The target is a bacterial protein containing a DUF4240 domain.

Target sequence: MNQSDIILPNEINDIVSDWFWDIIMNANLNADTLREILRKMDQEHIVKFQEQFLDAASVLQDDPFLDYIEESEDGIEDVSYLVVGRGKKYYAEILNKPEKIPSTAEDCEILFGIADEICIEKFGESTGVY

Its binding site is a mostly helical surface, met here by a 70-residue minibinder with three helices.

Starting binder sequence: MTKEEMIEAASARVAEDIKDFSEEKQITIYSAIANHVSQFYEANPNPSEEEEEAFGDELYAILFAEYIGQ

Here is the predicted structure of the unmutated complex.
């Protein structure tokens, strides 16, 4: 462990698992690719994926990140989803340098809603994760 | 063929090789297939049958090296 306050990419596994980050990496910011990935999962794993997405995002919806996000509550959520969707390395960078978090959710695809979409498609109900 | 058909074909090709892996490891491998196939069709929107066959063989070699032959 480094003696500084630097958070290494492997240490964020204490927040969510490498399984989650592998899925995010393989989605590669492509909604259709994430749809194909989730279509091969059973309901339990789609729900688990969405739970971990929310868990990772929730860390960014608190101090000190709130000092740098110039948005309403909905905008704060969108910024957090944007950062998580960009993958483990970027997420770790933001954790180490909170001032680098985007102040707004710009024109970037937000992957957060796709698990609910696919869960409805396959099983007739959303993930139920808030 | 389509991206979806290629994902299914590549997945079927490794199914027996990975059947005894944990469910999460199997899902990770299938997600890697989706990623590679997506990138292939993004770079090659109208591939020939020969290009698709070569890609399928190359993808299997990658999956074997990274996941199956360990």
């Amino acid at each position: 462990m480094n003696q500084s306050d630097i958070i290494l990419p492997n240490e964020i596994n204490d927040i969510v698992s490498d399984w989650f980050w592998d899925i995010i990496m393989n989605a590669n910011l492509n909604a259709d690719t994430l749809r194909e990935i989730l279509r091969k999962m059973d309901q339990e794993h789609i729900v688990k994926f969405q739970e971990q997405f929310l868990d990772a995002a929730s860390v960014l919806q608190d101090d000190p990140f709130l000092d740098y996000i110039e948005e309403s509550e909905d905008g704060i959520e969108d910024v957090s989803y944007l950062v998580v969707g960009r993958g483990k390395k970027y997420y770790a960078e933001i954790l180490n340098k909170p001032e680098k978090i985007p102040s707004t959710a710009e024109d970037c695809e937000i992957l957060f809603g796709i698990a609910d979409e696919i869960c409805i498609e396959k099983f007739g109900e959303s993930t139920g994760v808030y | 063929m389509t991206k979806e058909e290629m994902i299914e074909a590549a997945s079927a090709r490794v199914a027996e090789d990975i059947k005894d892996f944990s469910e999460e490891k199997q899902i990770t491998i299938y997600s890697a297939i989706a990623n590679h196939v997506s990138q292939f069709y993004e770079a090659n929107p109208n591939p020939s049958e020969e290009e698709e066959e070569a890609f399928g063989d190359e993808l299997y070699a990658i999956l074997f090296a990274e996941y199956i032959g360990q």

The site combines hydrophobic target residues (W19, I23, I37, M41) with polar ones (N26, T33, H45) and charged ones (D22, E36, K40, K48). All structures and binding outcomes here are computed predictions, and none has been measured experimentally.

Each variant adds substitutions to the baseline, the best design so far, which is initially the starting binder. Residues belong to the binder unless identified as the target's.

## Variant 1

What follows from K3V, E8A and S38N? In helix 1, K3 grazes target D32 and T33, and E8 forms a salt bridge with target K40. In helix 2, S38 packs against and hydrogen-bonds to target T33.

The modelled interaction gets much weaker, so the baseline stays. No reliable binding arrangement emerges, leaving the new contacts unknown. Asparagine may fit poorly where serine meets target T33, but the three effects cannot be separated.

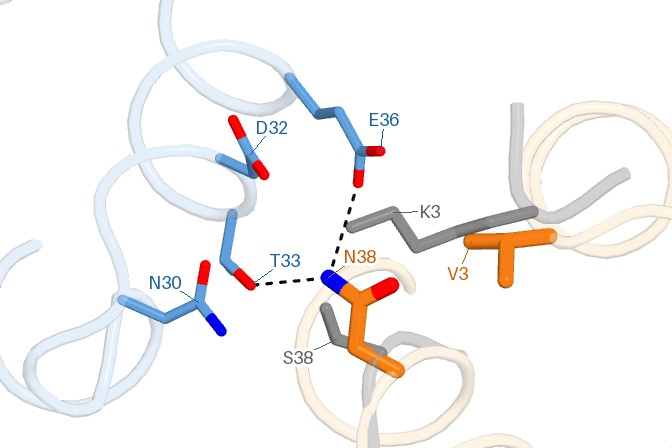
S38N and K3V near target N30, D32, T33 and E36, with old side chains gray, new ones orange and target residues blue. These views use one predicted model apiece and draw its polar contacts as dashes; some don't hold up in repeat predictions, and the text doesn't count them.

## Variant 2

How does the binder respond to I27H, Y30W and Q39Y? In helix 2, I27 nestles against target W19, M41 and H45, Y30 rests on target K40, and Q39 brushes target N28.

The result is a far weaker modelled interaction, and the variant is dropped. Its position on the target is uncertain. One plausible cause is that polar histidine suits the largely hydrophobic patch less well than isoleucine.

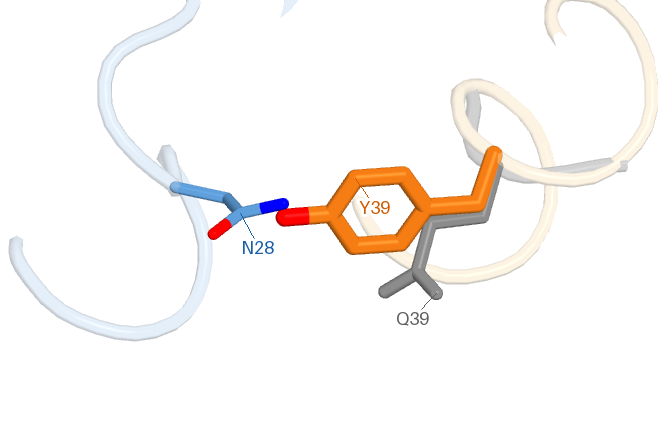
Q39Y beside target N28, overlaid on the baseline pose.

## Variant 3

What do E23P, Y60F and E66R do? E23, early in helix 2, contacts target H45 and lies near the negative charge of target D42. Y60 and E66, in helix 3, have no lasting target contact.

The modelled interaction becomes much stronger, and all three substitutions enter the baseline. P23 only skims target H45, but E24 gains a backbone hydrogen bond to target W19, and I27 now reaches target I23. Removing the glutamate probably relieves repulsion, and proline is often well tolerated at the start of a helix. The helix 3 substitutions could also contribute indirectly.

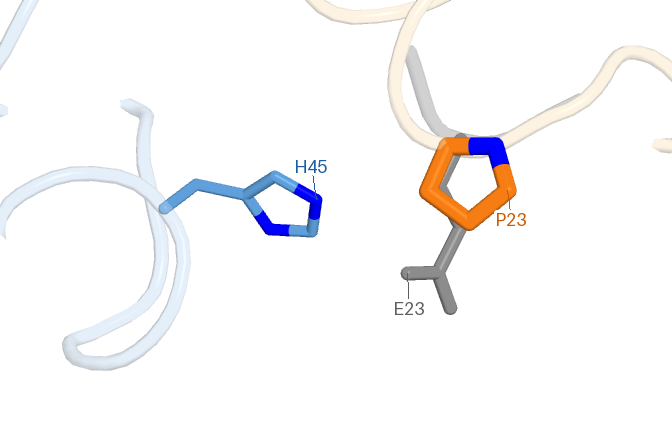
E23P beside target H45.

## Variant 4

Which way do E4Y, E24Y and A34S move the prediction? E4 presses against the like-charged target E36, and A34 against target I37. E24 packs against and hydrogen-bonds to target W19 and H45, and forms a salt bridge with target K48.

They greatly weaken the modelled interaction and are not kept. No dependable complex is predicted. Tyrosine cannot replace the charge pairing of E24, and serine puts a hydroxyl by a hydrophobic partner, so either could be responsible.

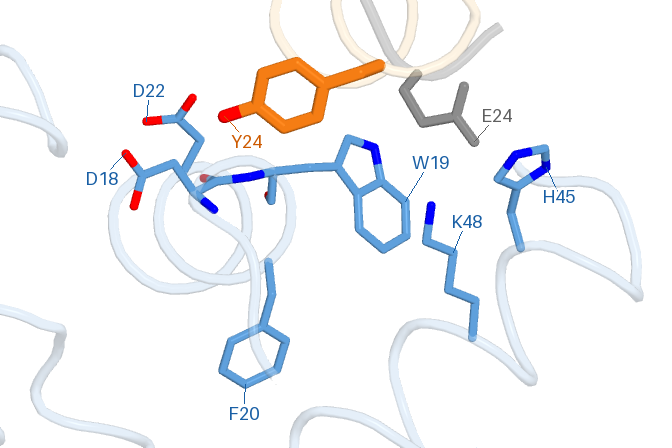
E24Y overlaid on the baseline pose, near target W19, H45 and K48.

## Variant 5

What happens with E24H, S31Y and A32N? E24 engages target W19, H45 and K48. In the middle of helix 2, S31 hydrogen-bonds to target N26 and fits against target N26 and I37, while A32 lightly touches target N26.

Again the modelled interaction is far weaker, and the baseline holds. The binder cannot be placed with confidence. Tyrosine may be too bulky for the serine's space, and a mostly neutral histidine is probably a poor partner for target K48.

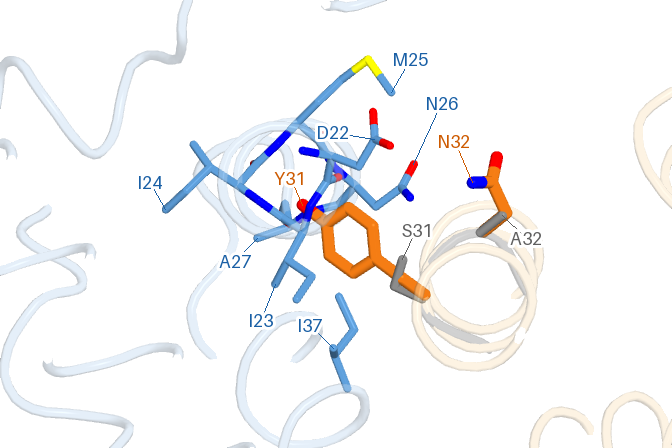
S31Y and A32N overlaid on the baseline pose, near target I23, N26 and I37.

## Variant 6

How do Y30T, S31I and N35Q fare? Y30 lies against target K40, and S31 against target N26 and I37. N35 contacts target N26 and hydrogen-bonds to its backbone.

A large weakening of the modelled interaction rules them out. With no trustworthy pose, the reasons are tentative: isoleucine lacks the hydroxyl of S31, threonine offers less surface than a ring, and glutamine shifts the amide outward.

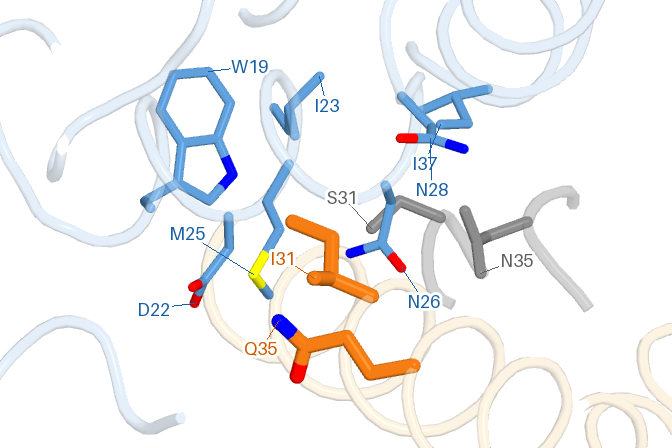
S31I and N35Q near target I23, N26, N28 and I37.

## Variant 7

What is the effect of S31Q, A32N and N35P? All three original residues meet target N26, with S31 and N35 forming hydrogen bonds and A32 making only glancing contact.

The modelled interaction weakens sharply, leaving the baseline in place. No clear binding mode is found. Proline within helix 2 probably disturbs its backbone hydrogen bonding, and glutamine, though polar, may be too long for position 31.

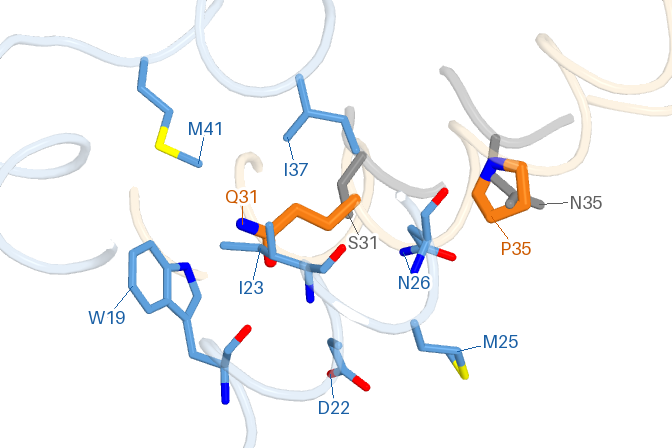
S31Q and N35P overlaid on the baseline pose, near target M25, N26 and I37.

## Variant 8

Where do E4K, E24T and I27Y lead? E4 sits against target E36, E24 engages target W19, H45 and K48, and I27 fits among target W19, I23, M41 and H45.

They lead to a much weaker modelled interaction and are discarded. The new contacts cannot be read reliably. Lysine could in principle attract target E36, but any benefit seems outweighed, perhaps by losing the E24 salt bridge or by crowding at position 27.

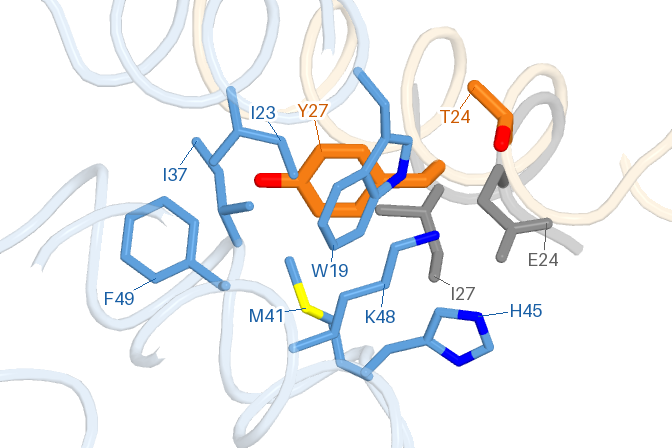
I27Y and E24T overlaid on the baseline pose, near target W19, M41, H45 and K48.

## Variant 9

What comes of I27A, A34E and S38T? Along helix 2, I27 covers the patch around target W19 and M41, A34 meets target I37, and S38 hydrogen-bonds to target T33.

The baseline is retained, as the modelled interaction gets far weaker. The binder has no well-defined placement. Alanine probably leaves the hydrophobic patch underfilled, while glutamate brings a charge up to target I37. Threonine keeps a hydroxyl, but its own effect is unknown.

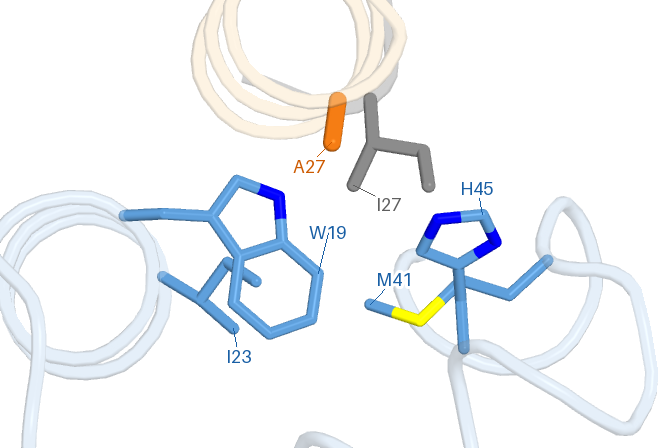
I27A overlaid on the baseline pose, near target W19, I23, M41 and H45.

## Variant 10

How do E4R, P23T and E24L affect the interface? E4 contacts target E36, P23 grazes target H45, and E24 bonds with target W19, H45 and K48.

This set makes the modelled interaction much weaker and is left behind. No convincing complex forms. Tyrosine, histidine, threonine and leucine at position 24 have all accompanied large losses, suggesting that the carboxylate matters, although it is never replaced alone.

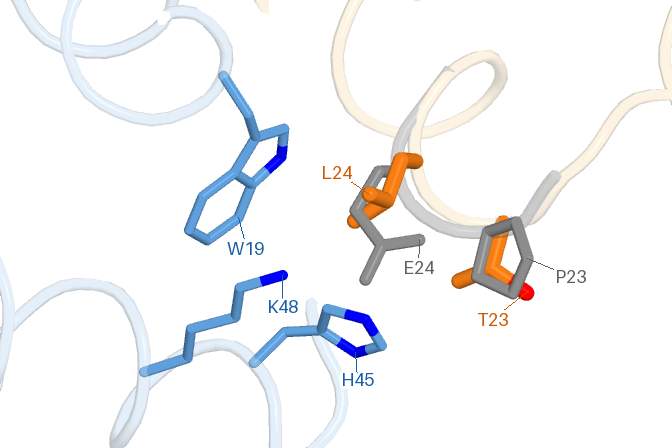
E24L and P23T near target W19, H45 and K48.

## Variant 11

What about S31T, N35L and S38M? The original residues form a polar stripe on helix 2, with S31 and N35 hydrogen-bonding to target N26, and S38 to target T33.

The modelled interaction is greatly weakened, and the baseline stands. The pose is too uncertain to interpret. Leucine and methionine probably forfeit the stripe's hydrogen bonds, and even threonine's extra methyl group might crowd position 31.

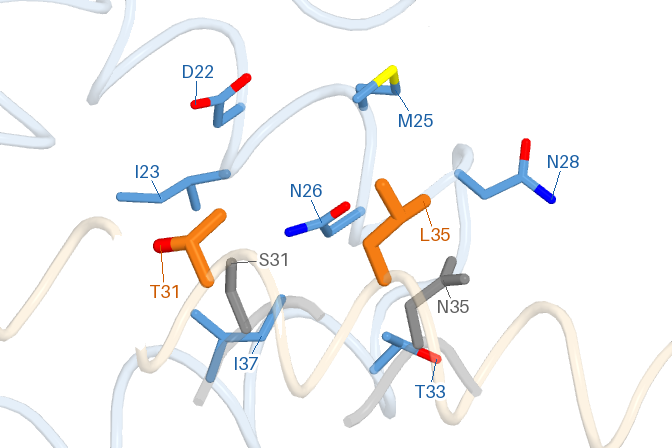
S31T and N35L near target N26, N28, T33 and I37.

## Variant 12

What changes with K3L, I7L and N35D? K3 brushes target D32, I7 leans on target E36, and N35 hydrogen-bonds to the backbone of target N26.

A far weaker modelled interaction results, so none is carried forward. No reliable pose is available. Aspartate cannot donate a hydrogen bond as asparagine does, and both K3L and N35D make the binder more negative, which may be unfavorable near the target's acidic residues.

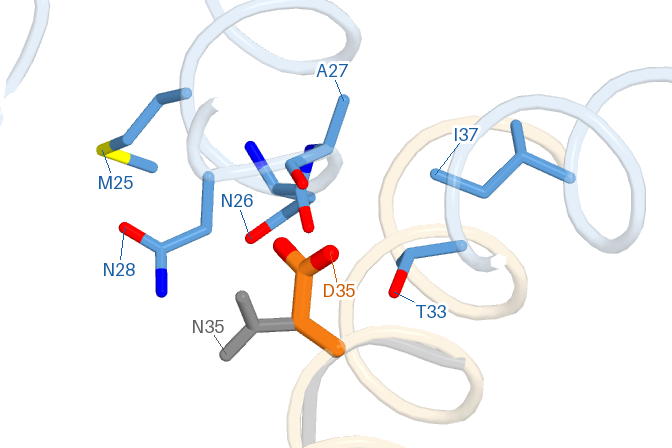
N35D overlaid on the baseline pose, near target N26, N28 and T33.

## Variant 13

How do E4T, E8R and S11F play out in helix 1? E4 lies against the like-charged target E36, E8 forms a salt bridge with target K40, and S11 just reaches that lysine.

The modelled interaction gets stronger, and this variant becomes the baseline. T4 packs against and hydrogen-bonds to target E36, F11 rests on target K40, and R8 gives up the salt bridge and merely grazes target E36. Elsewhere, Y30 gains contact with target I37, I27 loses target I23, and N35 loses its hydrogen bond to target N26.

Trading repulsion for a hydrogen bond and laying a ring along the lysine's hydrocarbon chain are both plausible gains, though neither is isolated. The E8 salt bridge appears dispensable in this combination.

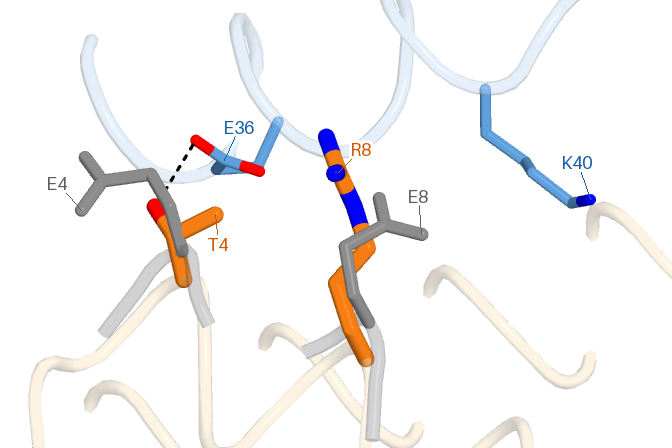
E4T and E8R near target E36 and K40.

## Variant 14

What do T28Y, Y30W and Q39Y bring? T28 contacts target D22, Y30 spans target I37 and K40, and Q39 skims target N28.

They leave the modelled interaction much weaker, and the baseline is unchanged. The binder's placement is unresolved. Three larger side chains may keep helix 2 from seating closely. Y30W and Q39Y also appear together in variant 2, casting suspicion on the pair without distinguishing between them.

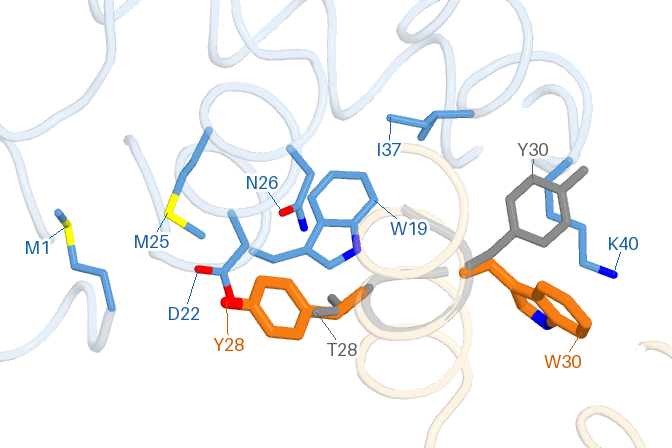
T28Y and Y30W overlaid on the baseline pose, near target D22, I37 and K40.

## Variant 15

How does a binder with T4E, I7K and N35F compare? T4 hydrogen-bonds to target E36, I7 packs against the same glutamate, and N35 touches target N26.

Its modelled interaction is weaker, so it is set aside. K7 forms a salt bridge with target E36, but E4 puts a like charge back beside it. F35 contacts target N26 and N28, Q39 gains a hydrogen bond to target N28, and S38 loses its bond to target T33. Renewed repulsion and lost hydrogen bonds may outweigh the added contacts.

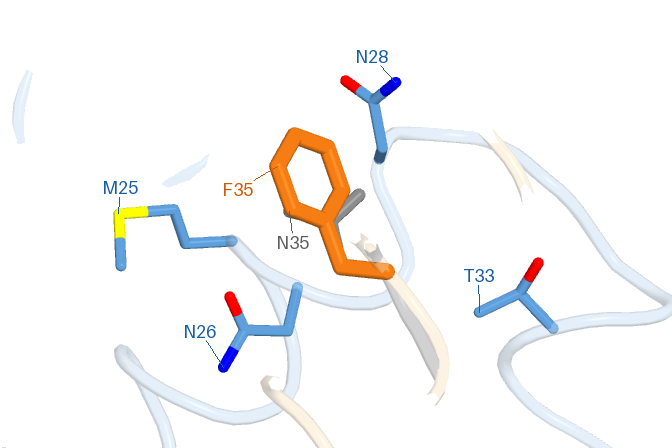
N35F near target M25, N26, N28 and T33.

## Variant 16

What results from F11W, I27Q and N35Q? F11 rests on target K40, I27 on target W19, M41 and H45, and N35 on target N26.

The modelled interaction becomes far weaker, and the substitutions are dropped. No credible arrangement is predicted. Glutamine joins histidine, tyrosine and alanine as replacements for I27 that accompany large losses, suggesting that both shape and hydrophobicity matter there.

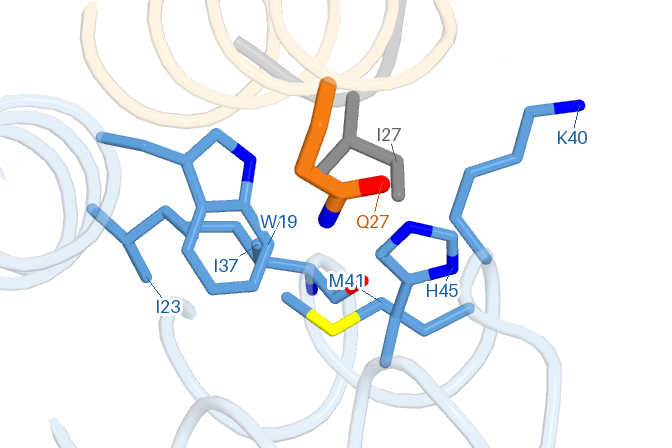
I27Q overlaid on the baseline pose, near target W19, M41 and H45.

## What the predictions favor

The best design overall is variant 13, which carries E4T, E8R, S11F, E23P, Y60F and E66R. Its modelled interaction is much stronger than the starting binder's, and its interface is predicted with confidence.

Final binder sequence: MTKTEMIRAAFARVAEDIKDFSPEKQITIYSAIANHVSQFYEANPNPSEEEEEAFGDELFAILFARYIGQ

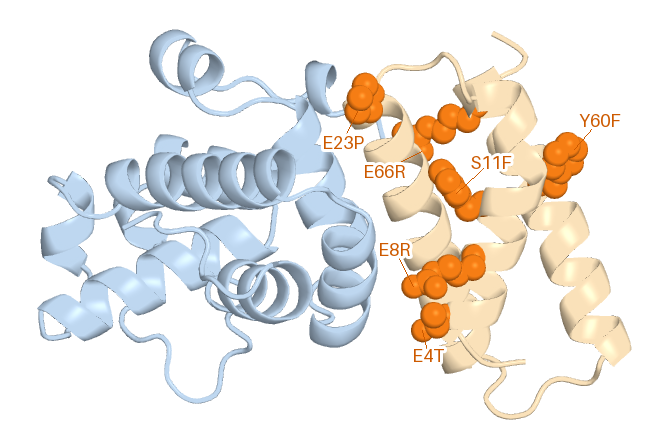
The whole final complex, with the target pale blue, the binder pale orange and side chains that differ from the start as orange spheres.

Helix 2 carries most of the interface. The predictions favor glutamate at 24 to pair with target K48, and a branched hydrophobic residue at 27 against target W19, M41 and H45. They favor small residues at 31, 34 and 38, with serine hydroxyls for target N26 and T33 and alanine against target I37. T28 adds packing against target D22, Y30 against target I37 and K40, and N35 against target N26.

In helix 1, the favored arrangement is a neutral hydrogen-bonding residue at 4 and isoleucine at 7 beside target E36, with phenylalanine at 11 against target K40.

Because the substitutions always come in groups, these preferences are inferences. They argue against acidic residues at 4 and 23, near target E36 and D42, and against removing the charge at 24, making 27 polar or very different in size, or adding bulk or a mid-helix proline to the closely fitted face of helix 2.